Engineer: The antibody Fv covers a helical face and a proline-rich loop on the terminase small subunit of an unclassified Caudoviricetes virus.

Target: MSDLQRIERGHKRAMGWMKNNPGRPMPAHIKRSLNEFHALEELRLQQQDKRALEDWERDPRPVEEKGVPPVPSGRQVVLPPHLAHGMIRALAELNARQEAANG

Starting Fv: VH: EVQLVESGGGLVQPGGSLRLSCAASEFTLSNYVMSWVRQAPGKGLEWVSVIIKDRYTAYADSVKGRFTISRDSSKNTLYLQMNSLRAEDTAVYYCAREELNGGFAYWGQGTLVTVSS VL: DIQMTQPPSPLFASVGDRVTITCRASQSIISFLAWYQQKPGKAPKLLIYKAFNLQSGVPSRFSGSGSETEFTLTISSLQPDDFATYYCQQYYRPPLTFGQGTKVEIK

Predicted complex (target, then binder):
């Protein structure tokens, strides 16, 4: 099971737990699963924001026609060292999945 | 202790202008995402504007083209320039600092802007 | 733009009740959601950031849950100090938007 699949499965279990336990405080293991998924999503957002700005900058049209630059989320992900390796692999797999869908 | 103090509110006629200031102490304002949030009397909170990294700004649709957010790093102060004021702009205006992990943990006490004939 | 919807106010409750306030986003905001408490004449007070993290100094009877589009704030045992208006707010992308507020009133 890949790092991406593990993270996605953890998120799905956390969503199911919340649906089945309304109004209850989240256990630590549910919080950990959500934090891991959210860290991956934050990295993906940083990548999307960078790409969107680069695309806007490469557009040769005058600013009056192409509009204002895209506004970034303004957040940066700081990964604990023990999670960074798995997150990098998961992001790479997610990017490859997206490339295959476009191809 | 982190503090935010708004000033510059008052009574102004429709079509008038006003500049709000938010003085920050105990932190460097330009290192943080800063917002203006307003609240009309008896109503809910309405986000007005944000400034991110001194170059990215965004505005609520209700104020676009009329309001300008800015900051002066040398004075550690956030500003909201409000032009073409309307009665619906009447509100208490708060400045707020977004924390690194999100959410506005520090708010000023607000400054009242009243737009009335 | 991301719309934040809270149920109609007011919500009536008694001291000791378990109170749950809901908030729905019009699109996924992952967990970039904050909860605030506001009392008349006061600035809002941050209770919860990133959907389920308790802000320092906030009593442990407050908790947050949710991800994506559905979020809840729970007060496990309502205290007299907890009668106030509660707002959710997304900070995923500008424009940053608040829910309309849910006022918790004495039954």
């Amino acid at each position: 099971m890949s790092d991406l699949q593990r993270i996605e499965r953890g998120h799905k279990r956390a969503m199911g737990w919340m649906k089945n336990n309304p109004g209850r405080p989240m256990p630590a293991h549910i919080k950990r699963s959500l934090n891991e998924f959210h860290a991956l999503e934050e990295l993906r957002l940083q990548q999307q924001d960078k790409r969107a700005l680069e695309d806007w900058e490469r557009d040769p049209r005058p600013v009056e026609e192409k509009g204002v630059p895209p506004v970034p989320s303004g957040r940066q992900v700081v990964l604990p060292p023990h999670l960074a390796h798995g997150m990098i692999r998961a992001l790479a797999e997610l990017n490859a999945r997206q490339e295959a869908a476009n191809g | 202790e982190v503090q935010l103090v708004e000033s510059g509110g008052g009574l102004v006629q429709p079509g008038g202008s006003l500049r709000l200031s938010c003085a920050a102490s105990e932190f460097t304002l330009s290192n943080y995402v800063m917002s203006w949030v307003r609240q009309a009397p008896g109503k809910g909170l309405e986000w007005v504007s944000v400034i991110i990294k001194d170059r990215y700004t965004a505005y609520a649709d209700s104020v676009k083209g009329r309001f300008t957010i800015s900051r002066d790093s040398s004075k550690n102060t956030l500003y909201l320039q409000m032009n073409s004021l309307r009665a619906e702009d009447t509100a208490v205006y708060y400045c707020a600092r977004e924390e690194l992990n999100g959410g506005f943990a520090y708010w000023g006490q607000g400054t009242l802007v009243t737009v009335s004939s | 733009d991301i719309q934040m919807t809270q149920p109609p106010s007011p919500l009536f409750a008694s001291v000791g009740d378990r109170v749950t306030i809901t908030c729905r986003a019009s699109q996924s905001i992952i967990s970039f959601l904050a909860w605030y408490q506001q009392k008349p004449g006061k600035a809002p007070k941050l209770l919860i950031y990133k959907a389920f993290n308790l802000q320092s100094g906030v009593p442990s009877r407050f908790s947050g849950s949710g991800s994506e589009t559905e979020f809840t704030l729970t007060i496990s045992s309502l205290q007299p100090d907890d009668f106030a208006t509660y707002y959710c707010q997304q900070y995923y992308r500008p424009p940053l938007t608040f829910g309309q507020g849910t006022k918790v009133e004495i039954k």

How do they meet?

Analyst: VL lies along the helices around target residues L34, H38 and E42, and both chains reach the loop at P72 and R75. Numbering is sequential within each chain, and residues without VH or VL are the target's. All structures and outcomes are computed, with no experimental confirmation.

Engineer: What does VL F32L + VL Y91E do?

Analyst: This candidate is predicted to bind more tightly and becomes the incumbent. VL L32 still rests against E42 and R75, while VL E91 trades packing and a backbone hydrogen bond for a salt bridge with R75. Charge pairing plausibly helps, though neither replacement is isolated.

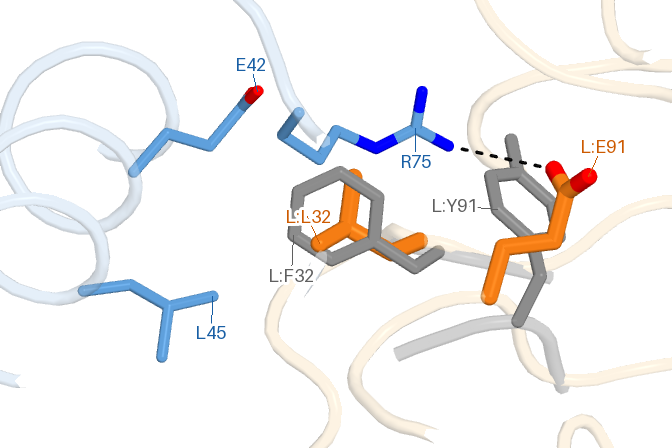
VL F32L + VL Y91E near E42, L45 and R75, with old side chains gray, new ones orange and target residues blue. Here and below, any dashes link polar atoms that lie close in one sampled model; the text counts only contacts that most of the models share.

Engineer: And VL K50Y + VL P94L?

Analyst: The calculation strongly disfavors it and finds no reliable pose. Tyrosine cannot reproduce the salt bridge from VL K50 to E42, which may matter more than changing VL P94, a residue that only grazes the loop.

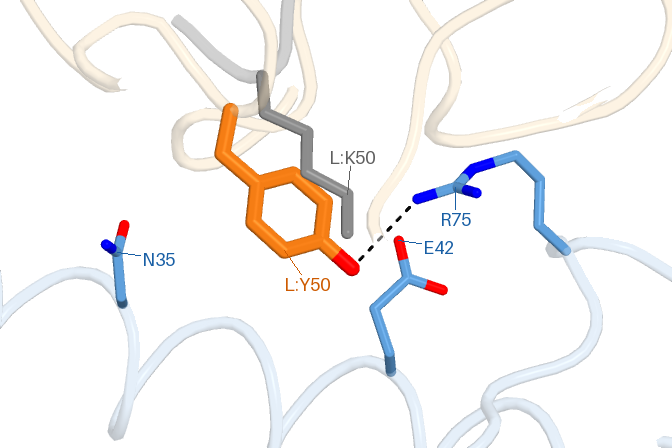
VL K50Y with N35, E42 and R75.

Engineer: What about VL I30Y + VL S31T?

Analyst: Expect a far weaker binder, with its placement uncertain. VL I30 lies against H38 and E41, and VL S31 hydrogen-bonds to H38. Extra bulk might crowd that helix.

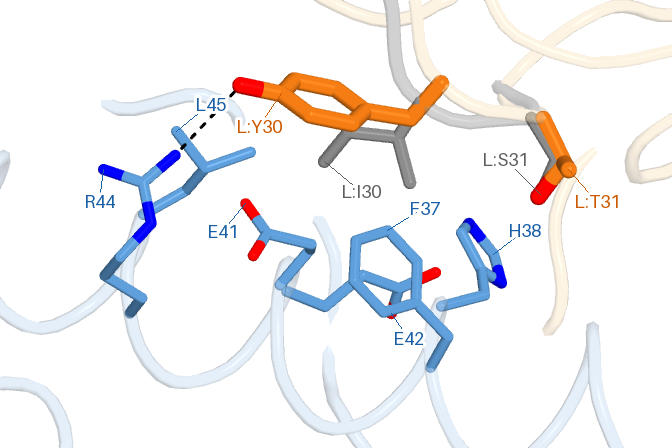
VL I30Y + VL S31T beside H38, E41 and E42.

Engineer: How does VL I30L + VL L32Y + VL F52W fare?

Analyst: Predicted binding is about unchanged, so the incumbent stays. VL L30 keeps isoleucine's contacts, VL Y32 touches R75 but not E42, and VL W52 holds M26, K31 and L34. New framework packing may offset the loss of the VL K50 salt bridge.

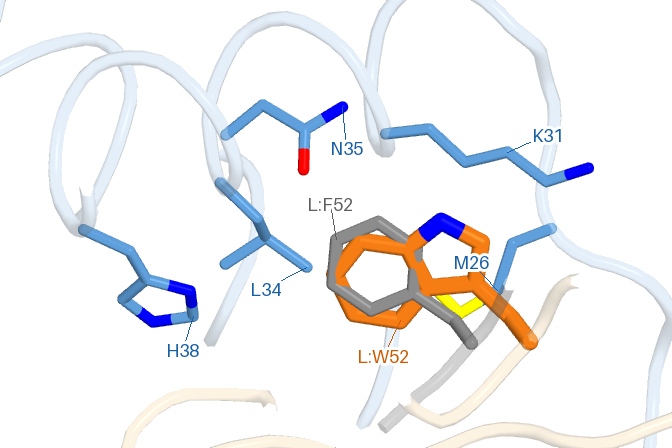
VL F52W among M26, K31, L34 and N35.

Engineer: Take VH G102L + VL F52Q + VL Y92P.

Analyst: That is computed to be highly unfavorable, and no dependable pose emerges. It removes the aromatic rings covering M26, L34 and L45 and adds bulk near R75; any of these could be responsible.

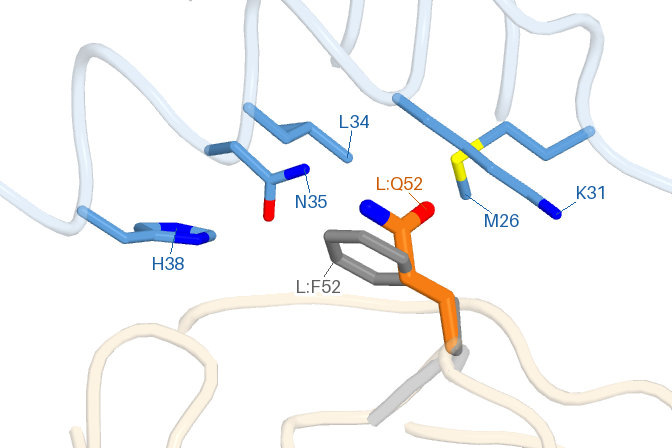
VL F52Q overlaid on the incumbent's pose, near M26, K31 and L34.

Engineer: What happens with VL Y92F + VL R93L?

Analyst: It is predicted to bind much more weakly. VL F92 keeps L45 and gains a backbone hydrogen bond to G74, while VL L93 meets S73 instead of pairing with D49. The lost charge may contribute, but the contacts hardly explain so large a drop.

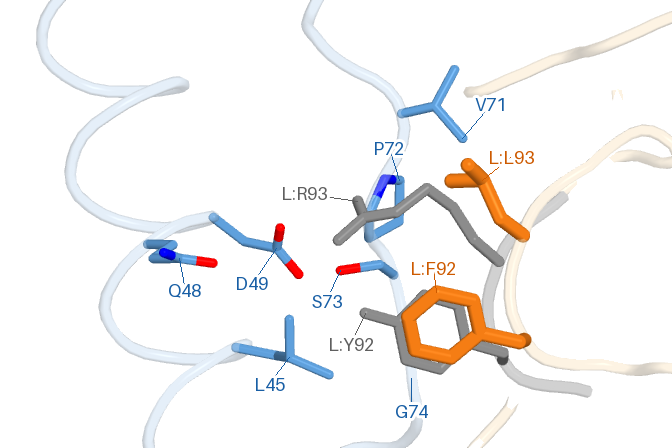
VL Y92F + VL R93L near L45, D49, S73 and G74.

Engineer: And VL I30H + VL F52Y + VL Y92M?

Analyst: The calculation disfavors it. VL H30 and VL M92 retain their predecessors' contacts. VL Y52 gains hydrogen bonds to N35, H38 and the L34 backbone but leaves K31, and VL R93 releases D49. Added hydrogen bonds need not mean improvement.

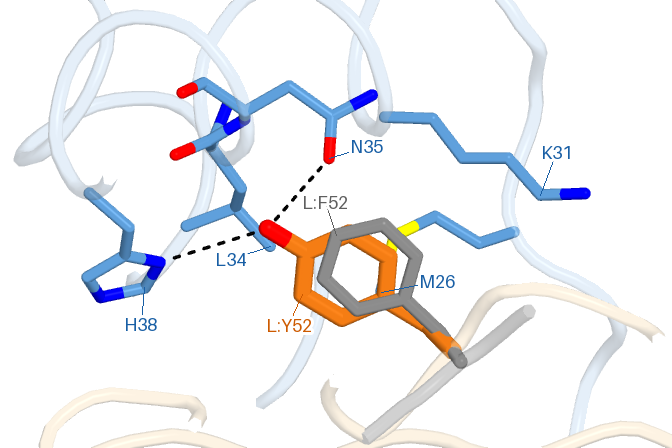
VL F52Y with K31, L34, N35 and H38.

Engineer: How about VH E98D + VL K50N?

Analyst: A weaker binder is expected. The shorter VH D98 no longer reaches R75, and VL N50 abandons E42 to hydrogen-bond with R75. That bond seems poor compensation for the broken salt bridges.

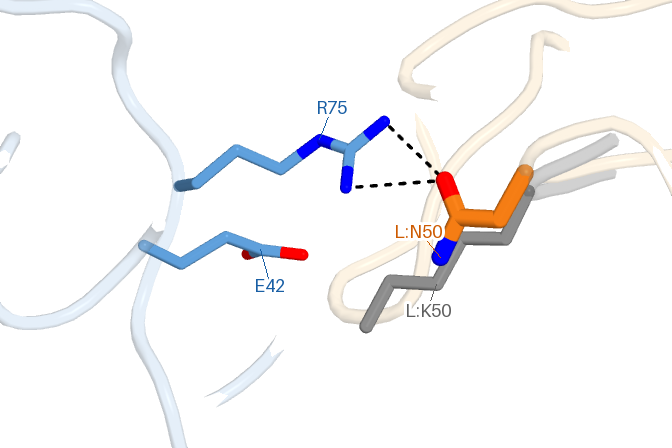
VL K50N with E42 and R75.

Engineer: What comes of VL Y92L + VL P94Y?

Analyst: Computed binding stays roughly level, leaving the incumbent in place. VL L92 only brushes L45, while VL Y94 settles against V71. VH R55 pairs with E57, but VH E98 and VL E91 both release R75, so gains and losses may cancel.

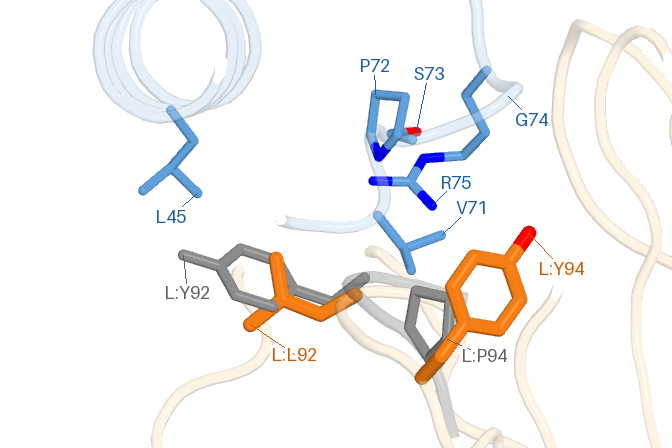
VL Y92L + VL P94Y near L45, V71 and R75.

Engineer: And VL L32Y + VL Y92L?

Analyst: The calculation favors this pair, which becomes the incumbent. VL Y32 adds hydrogen bonds to E42 and the R75 backbone, linking helix and loop. VL L92 packs against L45 and S73 and bonds backbone to backbone with G74. VH gains contacts too, though VL R93 loses D49. Both replacements appeared separately in neutral candidates, so perhaps the smaller leucine makes room for the neighboring tyrosine.

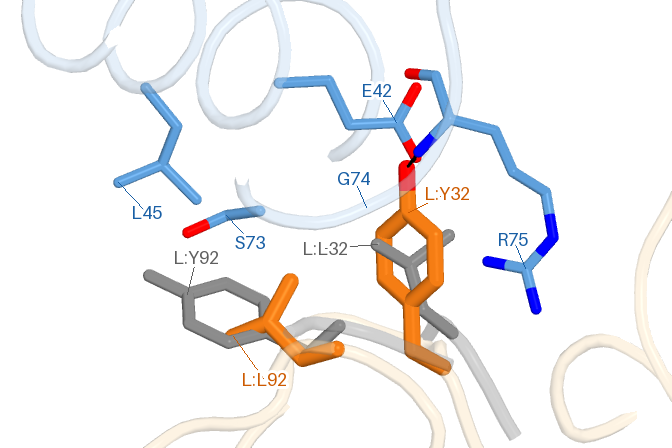
VL L32Y + VL Y92L among E42, L45, S73, G74 and R75.

Engineer: What does VL S31D + VL F52W + VL L96Y give?

Analyst: Tighter binding is predicted, and all three carry forward. VL D31 preserves the hydrogen bond to H38 despite sitting near the like-charged E42. The broader ring of VL W52 keeps M26, K31 and L34 and reaches H38 in place of N35. VL Y96, like the leucine, makes no lasting contact. Credit cannot be apportioned.

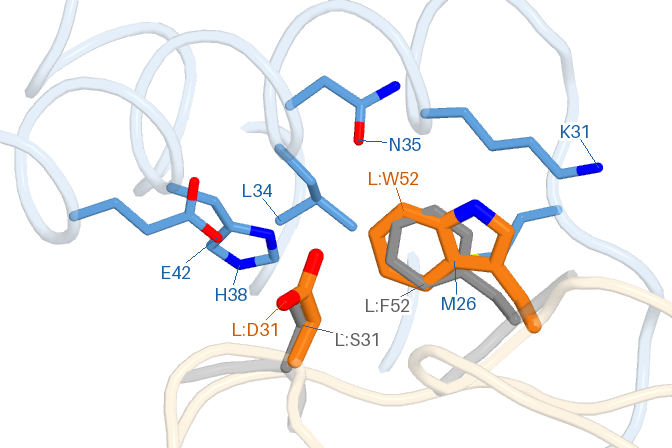
VL S31D + VL F52W near M26, L34, H38 and E42.

Engineer: Consider VH Y56F + VL I30T + VL D31Y.

Analyst: It is computed to be very unfavorable, without a trustworthy pose. VH Y56 covers P69 through P72, and phenylalanine keeps its ring. The likelier trouble is at H38, where threonine offers less nonpolar surface and tyrosine is much bulkier than aspartate.

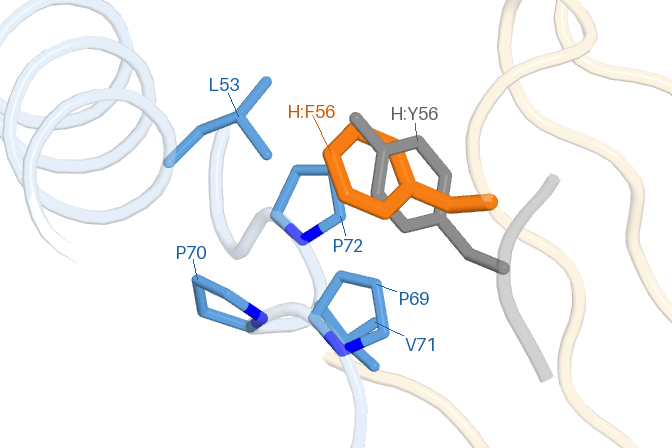
VH Y56F beside P69, P70, V71 and P72.

Engineer: What about VH I52T + VL D31I?

Analyst: This should be a much weaker binder, by prediction. VH T52 gives up only a faint touch on V71. VL I31 still meets H38 but cannot hydrogen-bond through its side chain, and VL Y32 slips from G74 and the R75 backbone. Removing the charge near E42 brings no rescue.

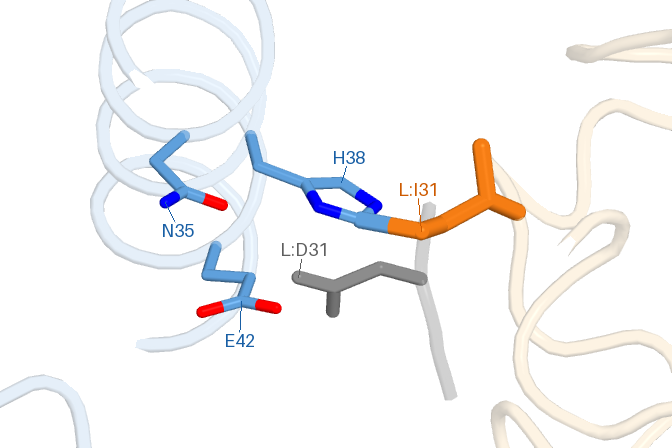
VL D31I with N35, H38 and E42.

Engineer: And VH E99R + VL D31P?

Analyst: The calculation heavily disfavors it. The pose shifts, VL P31 lacks the hydrogen bond to H38, and VL I30 leaves H38 and E41. VH R99 finds no stable partner and may be repelled by R75, which the glutamate skimmed.

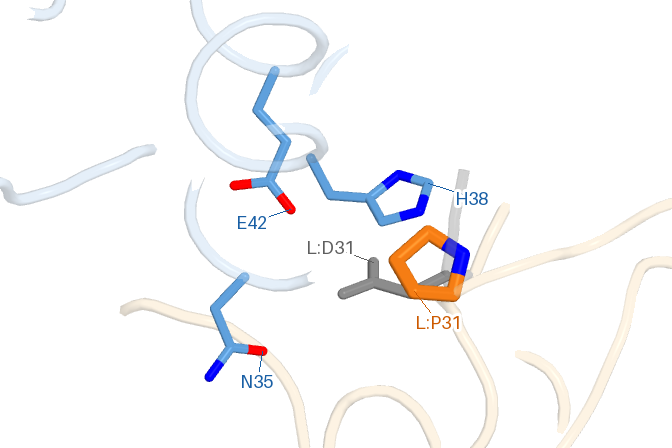
VL D31P beside N35, H38 and E42.

Engineer: How does VH Y56F + VH G102D compare?

Analyst: Predicted affinity barely moves, and the incumbent remains. VH F56 covers the same loop residues, suggesting the hydroxyl is dispensable. VH D102 forms a salt bridge with R75 as VL E91 loses its own, apparently just an exchange of partners.

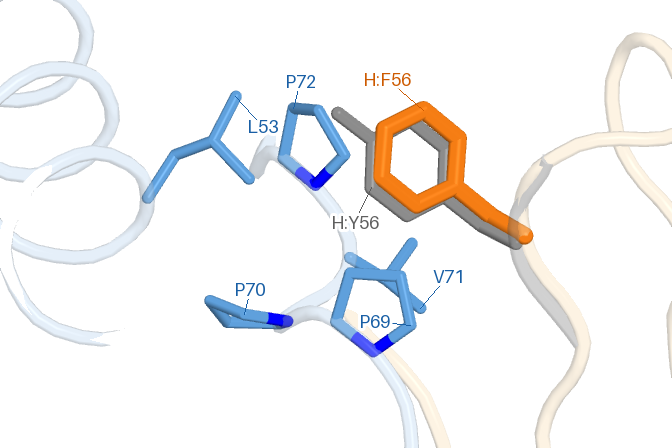
VH Y56F against P69, P70, V71 and P72.

Engineer: What of VH G102R + VL L92N?

Analyst: It is predicted to bind far more weakly. VH R102 puts positive charge near R75 without a steady contact. Polar VL N92 scarcely reaches L45 and loses S73 and G74, while VL Y32 also loosens from the loop. Either replacement could be costly.

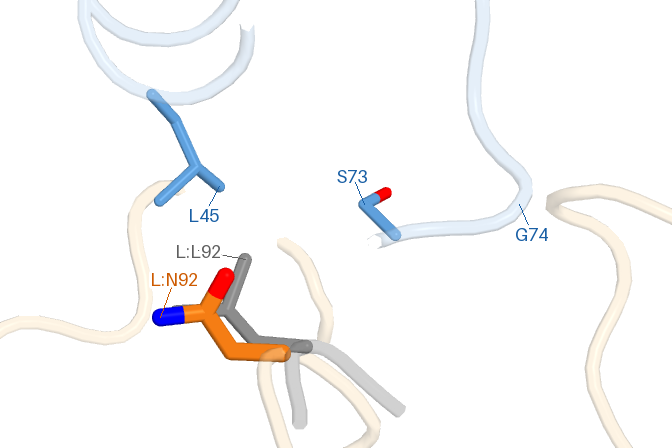
VL L92N with L45, S73 and G74.

Engineer: And VL I30N + VL E91N?

Analyst: A much weaker binder is expected. VL N30 keeps H38 but loses E41, VL N91 holds R75 by a backbone hydrogen bond instead of a salt bridge, and VL Y32 again loses G74. Asparagine seems a poor substitute for nonpolar bulk or for charge.

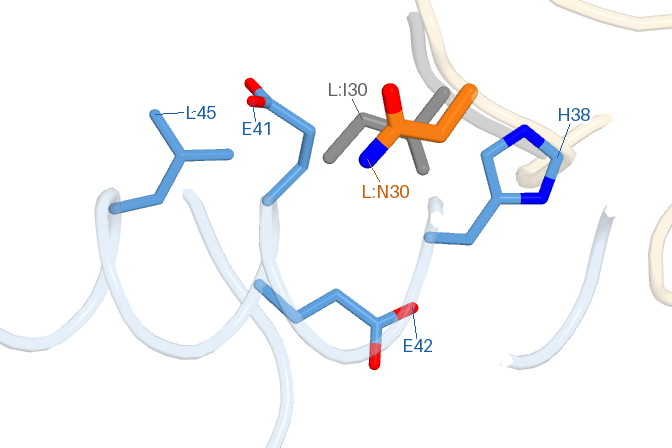
VL I30N near H38, E41 and L45.

Engineer: Which design is best overall?

Analyst: The incumbent, carrying VL S31D + VL F32Y + VL F52W + VL Y91E + VL Y92L + VL L96Y. It is predicted to bind far more tightly than the start, with a confidently modelled interface.

Final Fv: VH: EVQLVESGGGLVQPGGSLRLSCAASEFTLSNYVMSWVRQAPGKGLEWVSVIIKDRYTAYADSVKGRFTISRDSSKNTLYLQMNSLRAEDTAVYYCAREELNGGFAYWGQGTLVTVSS VL: DIQMTQPPSPLFASVGDRVTITCRASQSIIDYLAWYQQKPGKAPKLLIYKAWNLQSGVPSRFSGSGSETEFTLTISSLQPDDFATYYCQQELRPPYTFGQGTKVEIK

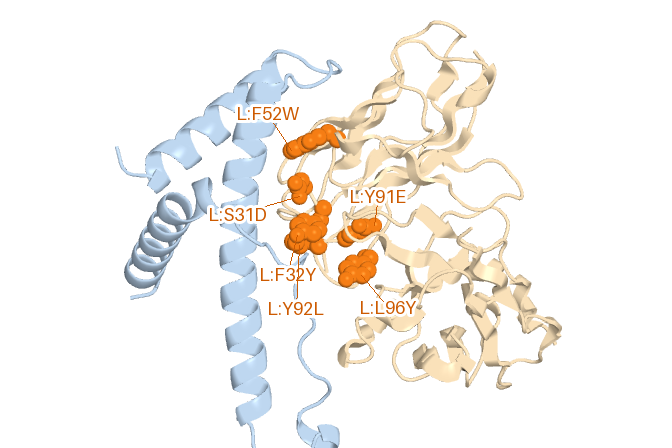
The final complex, target pale blue and binder pale orange, with side chains changed from the start as orange spheres.

Engineer: So what does this target want?

Analyst: The predictions favor complementary charges: VH E98 and VL E91 for R75, and VL K50 for E42. They favor aromatic rings at VL W52 over M26 and L34, at VH Y56 along the prolines, and at VL Y32 between helix and loop, partnered by leucine at VL 92 against L45. Beside H38, they favor an aliphatic residue at VL 30 and a small hydrogen-bonding one, aspartate or serine, at VL 31.

They argue against arginine near R75, removing VL K50's charge, polar residues at VL 30, bulky or nonpolar ones at VL 31, and asparagine or proline at VL 92. Since every candidate combines replacements, these preferences remain inferences.